Q: What is the target, and where does the binder sit on it?

A: It is an (S)-ureidoglycine aminohydrolase cupin domain-containing protein from Micrococcaceae. The site spans several strands and their neighboring loops, mixing hydrophobic and charged side chains. All structures and binding effects described here are computed, not measured.

Q: The target sequence is: MSHSTEPKTPTTAPTLPGGATVDVAALKLAHTPVAPEQNGGDHPTTGAVGLGVLAGAKFGVWEMSTGTMFDVEAEEIFIVIEGRGQVVIDPFGGLPKQAVDLLPGTLMRLSEGMKTTWTITETLRKVYVTPDNSTAATSSDRQQQ

The starting design, a 79-residue minibinder, is: NNLELDEDGYETDEELHKRFIIFYEGRIKTFKELSDDEDNAATLEEILEKLKNGTFTDEDSRTFARISKKVREENYRPQ

Modelled complex:
């Protein structure tokens, strides 16, 4: 989940070269509505901006407005920097259904294939890191290299 | 307010199952709109059928996520 590749106008923020910084809390993110099949209530919106690739992983910033969204996840870690909500994870990998509180400072790992339900009560912003699988040779002209 | 919730305020397992069927149906529709990969489209349809008939596994979910995510990421940027 997270990092829809560009639901927004092209960002003016540069890809981060060595030595550069970005105030991730201050970034302006253009939002689009979640797809109809994702809407679990209140028609939330999401926005994201990619900030670069490091050691084969993409990283960036993602945000979701208040509401409920269903998703199936990619492999990812994230840390919440603003907002509040919960994510419910359907049973997966031998683990039972889980409910995880999300608030600033929550660092969480998502495994590819987890079915999740996000219920956001204060617009939530997270910094994410996810494998950059777009480099698969057979299917991608848009991969970075 | 017709949403069925469990004792903890979450959607019931039955409700979540129905919602994820809708989710997967929508993802397959998007896949077919963005891709002419008939083999992977057939794989996604097979996985949806497994969800509907109760034979869906974690591996099916991983496979669906991988196939669906790649197409969305490759096509999302250009509009």
């Amino acid at each position: 989940m997270s990092h829809s590749t560009e639901p927004k106008t092209p960002t003016t923020a540069p890809t981060l070269p060595g030595g550069a910084t970005v105030d991730v809390a201050a970034l302006k993110l253009a939002h689009t509505p979640v797809a109809p099949e994702q809407n679990g209530g209140d028609h939330p919106t999401t926005g994201a901006v990619g900030l670069g690739v490091l050691a084969g992983a993409k990283f960036g910033v993602w945000e979701m407005s208040t509401g409920t969204m269903f998703d199936v996840e990619a492999e990812e870690i994230f840390i919440v920097i603003e907002g509040r909500g919960q994510v419910v994870i359907d049973p997966f990998g031998g683990l039972p259904k889980q409910a995880v509180d999300l608030l600033p400072g929550t660092l969480m790992r998502l495994s590819e294939g987890m079915k999740t339900t996000w219920t956001i009560t204060e617009t939530l912003r997270k910094v994410y890191v996810t494998p950059d699988n777009s480099t698969a040779a057979t299917s991608s002209d848009r991969q970075q290299q | 307010n017709n949403l069925e919730l469990d004792e903890d305020g979450y959607e019931t397992d039955e409700e979540l199952h129905k919602r994820f069927i809708i989710f997967y149906e929508g993802r397959i529709k998007t896949f077919k709109e963005l891709s002419d990969d008939e083999d992977n489209a057939a794989t996604l349809e097979e996985i949806l059928e497994k969800l509907k008939n109760g034979t869906f596994t974690d591996e099916d979910s991983r496979t669906f996520a991988r196939i669906s995510k790649k197409v969305r990421e490759e096509n999302y940027r250009p509009q």

How do they meet?

A: Phe20, Phe23 and Tyr24 on the binder's first helix cover a target patch that includes Phe70, Val72 and Lys115. The third helix lies against the target loops carrying Phe92 and Gly113. Binder Asp13 and Arg27 form salt bridges with target Lys97 and Asp71, respectively.

Q: What does Phe23→Tyr do in the binder's first helix?

A: It is predicted to bind far worse, so the starting design remains the current lead. Phe23 nestles among target Gln38, Phe70, Asp71 and Val72. With tyrosine, the binder cannot be placed reliably, so there are no new contacts to interpret. The added hydroxyl may lack room or a hydrogen-bond partner.

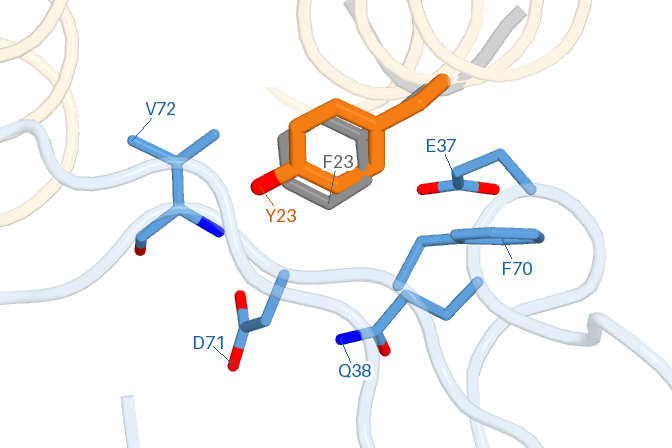
Phe23→Tyr is overlaid on the earlier pose, with the old side chain gray, the new one orange, and target Glu37, Gln38, Phe70, Asp71 and Val72 blue. These views use one predicted model apiece and draw its polar contacts as dashes; the text follows the consensus of the predictions, so the two can differ.

Q: How about Phe56→Glu, in a binder loop?

A: It ranks far better and becomes the current lead. Phenylalanine only grazes target Lys115, whereas glutamate forms a salt bridge with it. The binder also shifts: its Tyr24 and Ser61 gain hydrogen bonds to that lysine, its Leu3 reaches target Phe70, and Tyr24 leaves target Val72. Surrounding the lysine's positive charge with polar partners probably explains the gain.

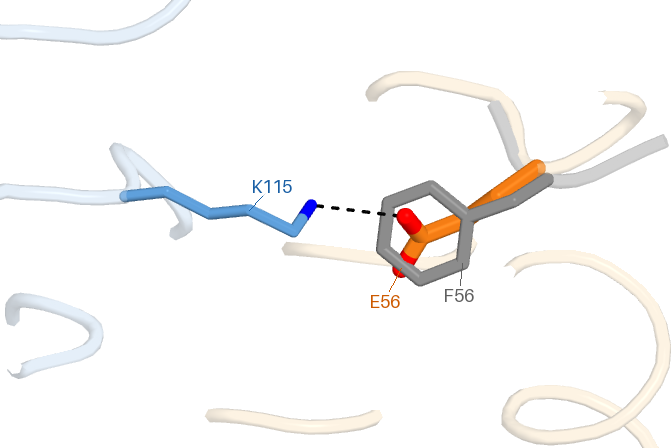
Phe56→Glu is shown beside target Lys115.

Q: And Phe20→Arg, back in the first helix?

A: This substitution is predicted to be tolerated, without a gain, so Phe20 stays. The ring contacts target Phe70, Val72, Lys115 and Thr116. Arginine gives up the first two but makes a salt bridge to target Asp90 and hydrogen bonds to Thr117 and the Thr116 backbone. Binder Glu11 and Tyr24 lose hydrogen bonds, so gains and losses may cancel.

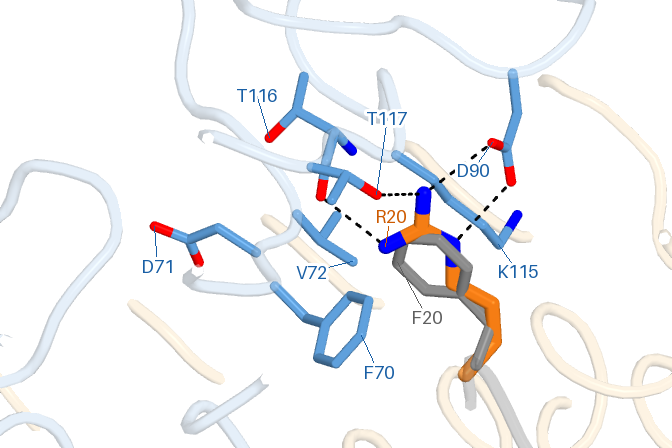
Phe20→Arg appears among target Phe70, Val72, Asp90, Lys115, Thr116 and Thr117.

Q: What happens with Glu73→Ser in the binder's third helix?

A: The ranking hardly moves, and the current lead is kept. In that design the glutamate only skims target Lys58, and serine is similarly marginal near target Ser139 and Ser140. Binder Lys69 gains a hydrogen bond to the target's Val72 backbone, with no evident net benefit.

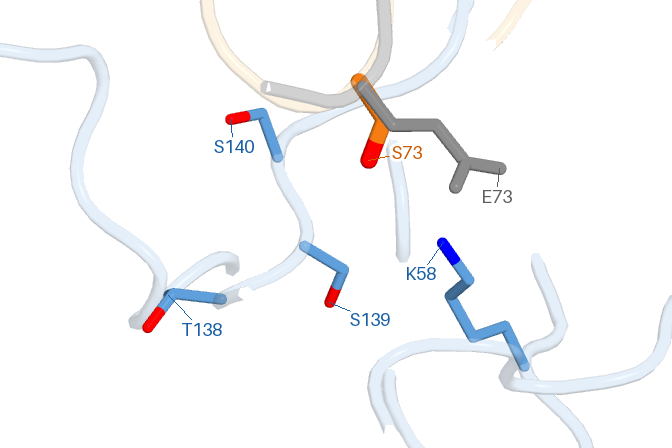
Binder Glu73→Ser is drawn with target Lys58, Ser139 and Ser140.

Q: How does Gly26→Lys fare in the first helix?

A: It is disfavored by the calculation and is dropped. Lysine rests against target Glu37, which glycine scarcely reaches, but forms no salt bridge. Other contacts reshuffle: binder Leu16 replaces Leu3 against target Phe70, for example, and binder Phe20 loses target Thr116. These changes may cost more than the added contact provides.

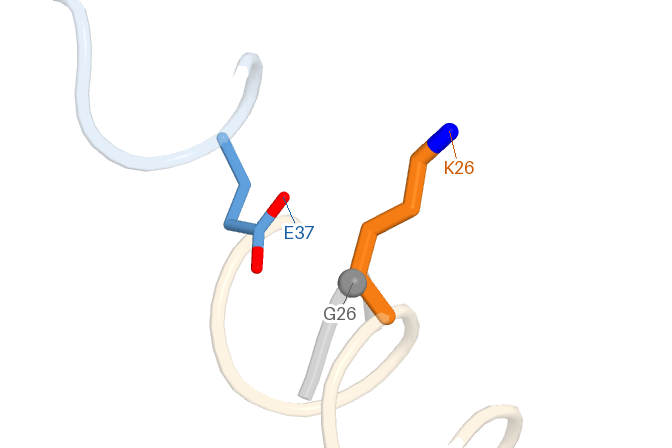
Gly26→Lys is shown next to target Glu37.

Q: What about Tyr76→Gly, in the loop near the binder's C-terminus?

A: The variant is predicted to bind better and becomes the current lead, carrying Glu56 with it. Neither residue holds a lasting contact with the target, so local contacts do not explain this. Elsewhere, binder Phe23 meets target Glu37, and binder Lys69 gains a salt bridge to target Asp71 and a hydrogen bond to the Val72 backbone. A smaller, more flexible residue might let the third helix settle differently.

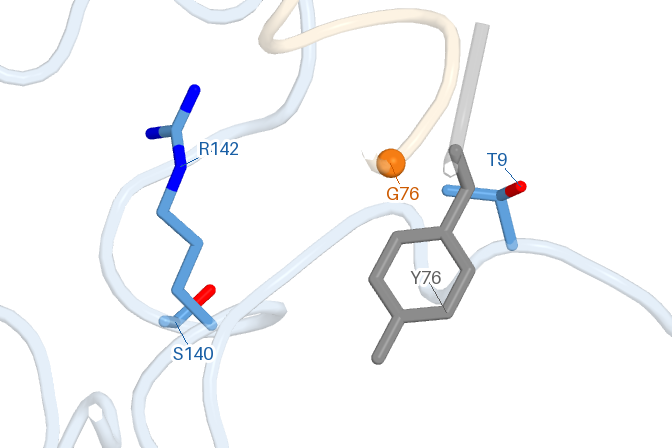
Tyr76→Gly is pictured with target Thr9, Ser140 and Arg142.

Q: What comes of Arg62→Lys in the third helix?

A: It ranks about the same, and Arg62 is retained. Both side chains lie against target Phe92 and Glu112. Each offers a long aliphatic stem and a positive tip, which may make them interchangeable here.

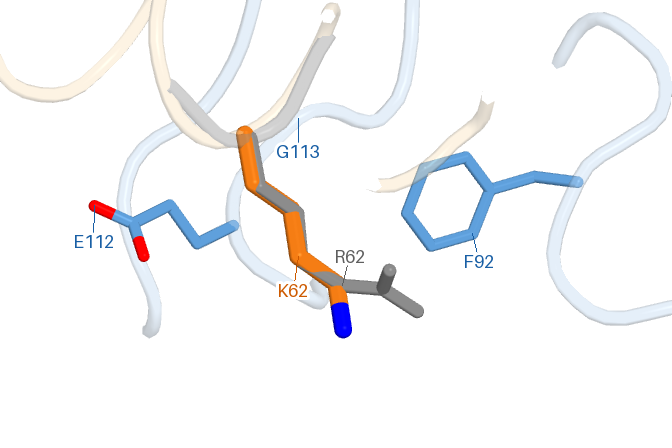
Arg62→Lys appears with target Phe92, Glu112 and Gly113.

Q: And Leu3→Ala, in the binder's N-terminal loop?

A: Predicted binding is essentially unchanged, so leucine stays. In the current lead it just brushes target Gly40, and alanine has no persistent partner. Shortening it seems to remove little of value.

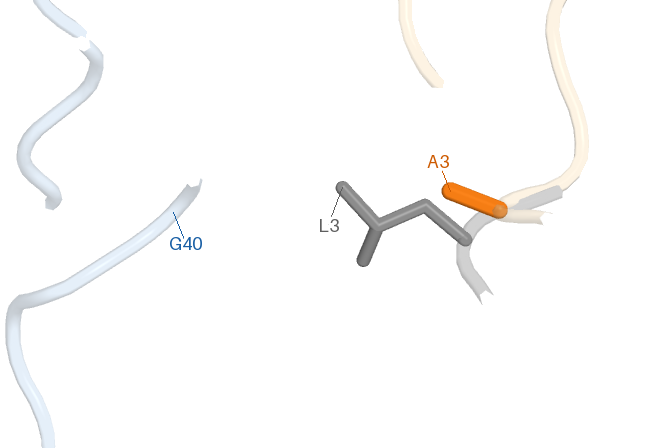
Leu3→Ala is drawn with target Gly40.

Q: What is the effect of Arg19→Ser in the first helix?

A: The calculation is indifferent to it, and it is not carried forward. Arginine hydrogen-bonds to the backbone of target Asn39 and leans on Phe70, while serine keeps only the Phe70 contact. Binder Arg27 also loses a salt bridge to target Glu37. Neither polar link appears essential.

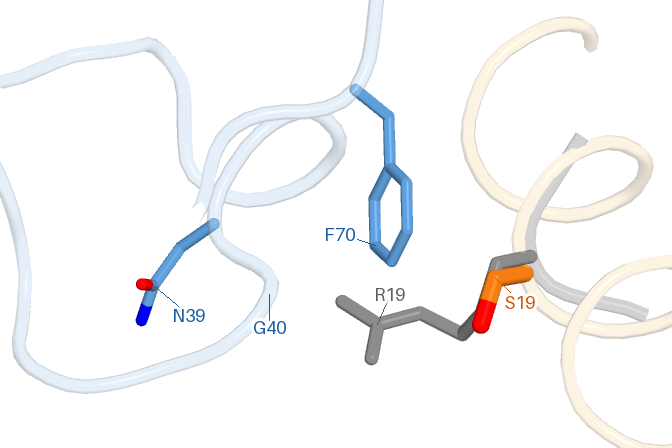
Arg19→Ser is shown with target Asn39, Gly40 and Phe70.

Q: How does the trial of Ser61→Gln in the third helix turn out?

A: It comes out level with the current lead, which stands. Both residues hydrogen-bond to the backbone of target Gly113. Glutamine adds packing against target Phe92 and Lys115, but that lysine loses its hydrogen bonds with binder positions 61 and 24. The extra packing plausibly offsets this loss.

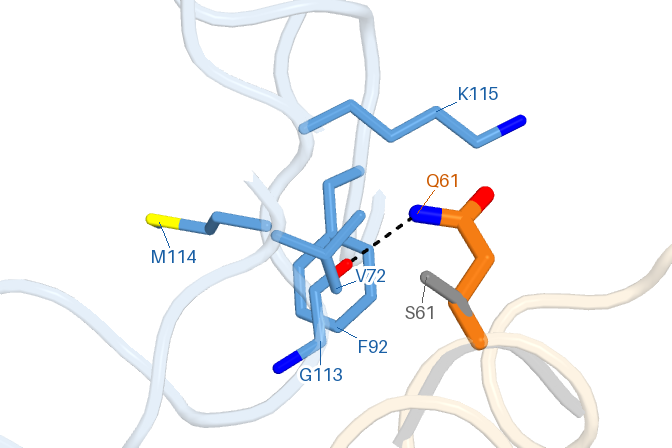
Ser61→Gln is pictured among target Phe92, Gly113 and Lys115.

Q: What about Tyr10→Gln, in the loop before the first helix?

A: It is predicted to be tolerated but no better, so tyrosine remains. The ring rests on target Gln86, whereas glutamine makes only glancing contact with target Lys97 and Ala99. This suggests the ring contributes little.

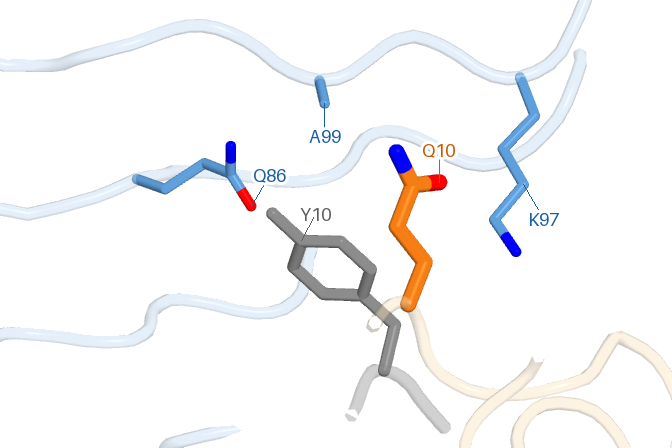
Tyr10→Gln appears beside target Gln86, Lys97 and Ala99.

Q: And Leu16→Val in the first helix?

A: The rank is much the same, leaving the current lead in place. The shorter valine loses leucine's contact with target Phe70 and only grazes Asp90. Binder Phe20 picks up contact with target Asp71, perhaps compensating.

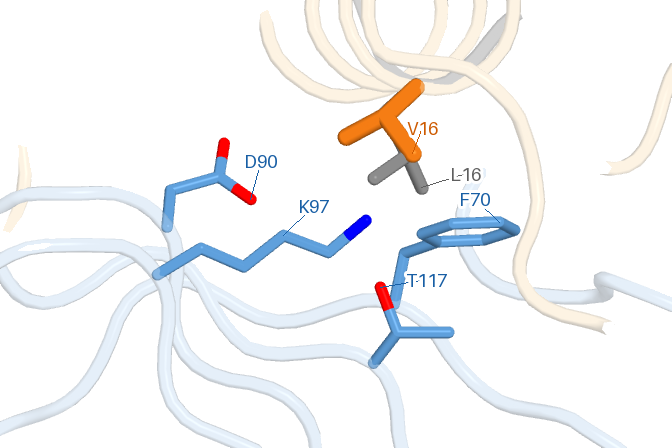
Leu16→Val is drawn with target Phe70, Asp90, Lys97 and Thr117.

Q: What does Ile22→Val do, further along that helix?

A: It is predicted to bind about equally well and is not adopted. Valine still reaches target Glu37, as isoleucine does, despite being a carbon smaller. Binder Phe23 and Arg27 lose their contacts with that glutamate, apparently at little cost.

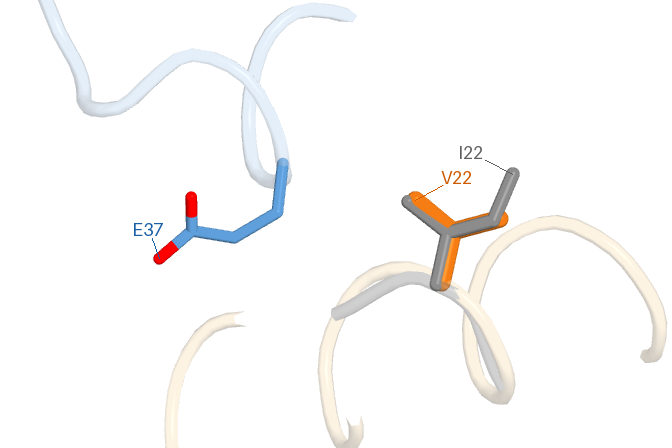
Ile22→Val is shown against target Glu37.

Q: How does the binder respond to Tyr10→Leu?

A: The calculation shows no real preference, so the current lead holds. Leucine trades tyrosine's packing against target Gln86 for faint contacts with Gln86, Val88 and Lys97, and binder Phe23 parts from target Glu37. Although hydrophobic, leucine does not seem to seat firmly here.

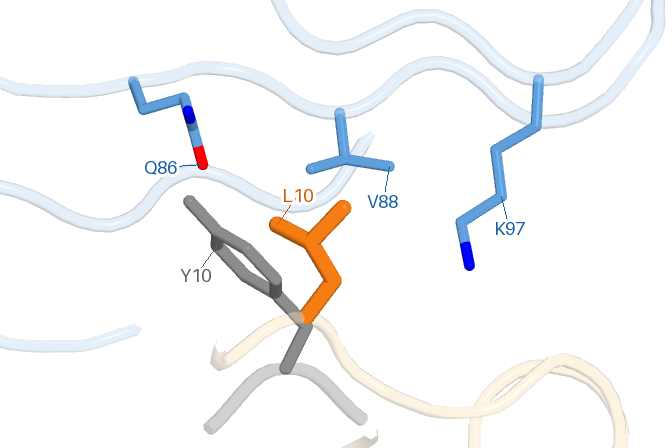
Tyr10→Leu is pictured with target Gln86, Val88 and Lys97.

Q: And to Tyr10→Phe?

A: This also ranks about the same and is set aside. Without the hydroxyl, the ring contacts target Ala99 instead of Gln86, while binder Phe23 and Arg27 lose target Glu37. One modest ring contact appears to replace another.

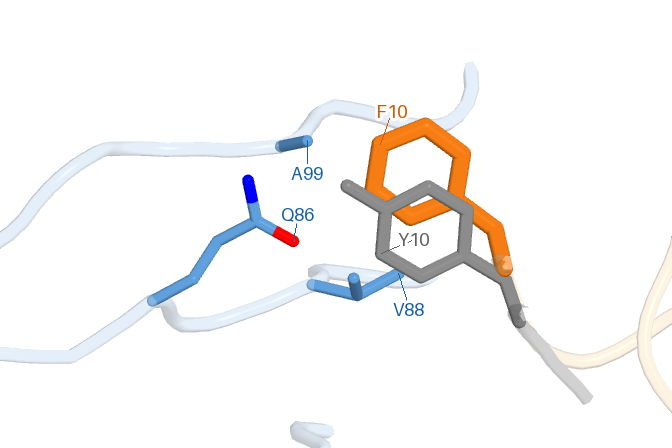
Tyr10→Phe appears with target Gln86, Val88 and Ala99.

Q: What happens with Arg19→Tyr in the first helix?

A: It is predicted to be severely damaging, so Arg19 stays. Tyrosine loses arginine's contacts with target Asn39 and Phe70 and finds no stable replacement. The binder shifts, separating its Ile22 from target Glu37 and breaking the hydrogen bonds from its Arg27 and Ser61 to target Gln38 and Gly113. Since serine is tolerated here, the rigid, bulky ring is a likelier cause than the lost charge.

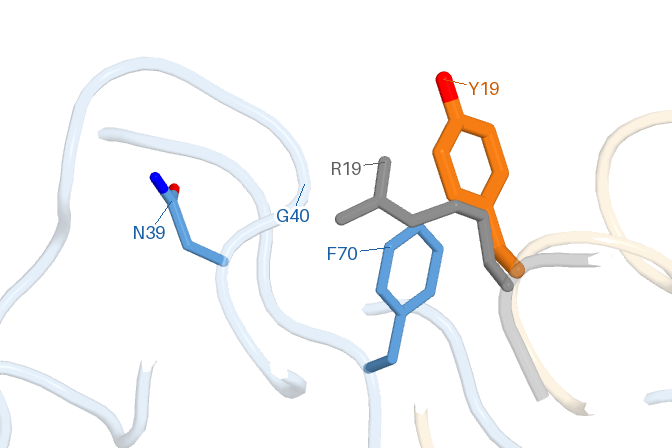
Arg19→Tyr is drawn with target Asn39, Gly40 and Phe70.

Q: How does Tyr10→Ile fare in the binder?

A: It is favored by the calculation and becomes the current lead. Isoleucine sits against target Val88 in place of tyrosine's contact with Gln86, although binder Arg27 loses its salt bridge to target Glu37. Glutamine, leucine and phenylalanine bring no gain here, so shape probably matters as well as hydrophobicity: branching close to the backbone may position isoleucine well against the valine.

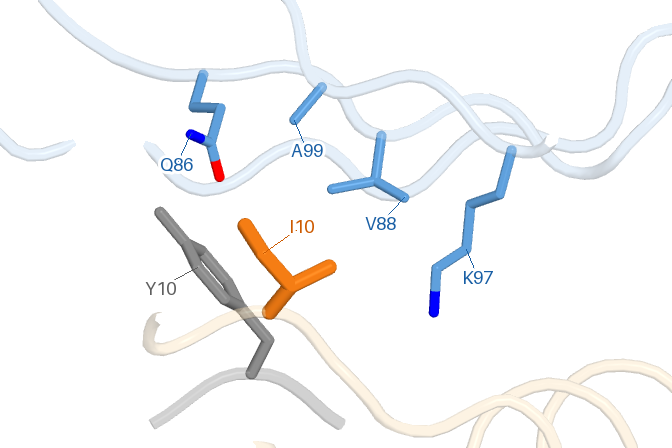
Tyr10→Ile is shown among target Gln86, Val88, Lys97 and Ala99.

Q: Which design ranks best overall?

A: The one combining Phe56→Glu, Tyr76→Gly and Tyr10→Ile. It is predicted to bind far better than the start, and its interface is modelled with confidence.

Its sequence is: NNLELDEDGIETDEELHKRFIIFYEGRIKTFKELSDDEDNAATLEEILEKLKNGTETDEDSRTFARISKKVREENGRPQ

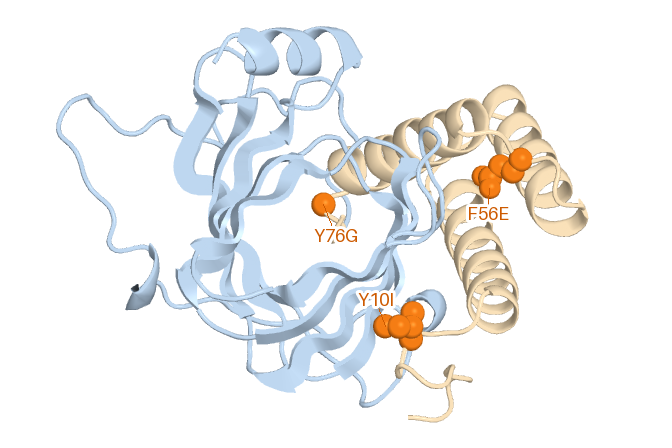
The whole final complex shows the target in pale blue and the binder in pale orange, with side chains that differ from the start as orange spheres.

Q: What does this target want from a binder?

A: The predictions favor a hydrophobic center with polar partners around it. Binder Phe20 and Phe23 cover target Phe70 and Val72; position 20 also accepts arginine, but position 23 rejects even an added hydroxyl. Target Lys115 is best served by a negative charge at binder position 56, supported by hydrogen bonds from Tyr24 and Ser61. Binder Asp13 and Lys69 supply complementary charges for target Lys97 and Asp71, though neither is varied in these trials.

At the binder's edges, the predictions favor isoleucine at position 10, against target Val88, and glycine at 76, probably for an indirect reason. Binder positions 3, 16, 19, 22 and 73 tolerate smaller side chains, while 61 accepts glutamine and 62 lysine. The substitutions to avoid all add bulk or rigidity along the first helix: lysine at 26 and, above all, tyrosine at 19 or 23.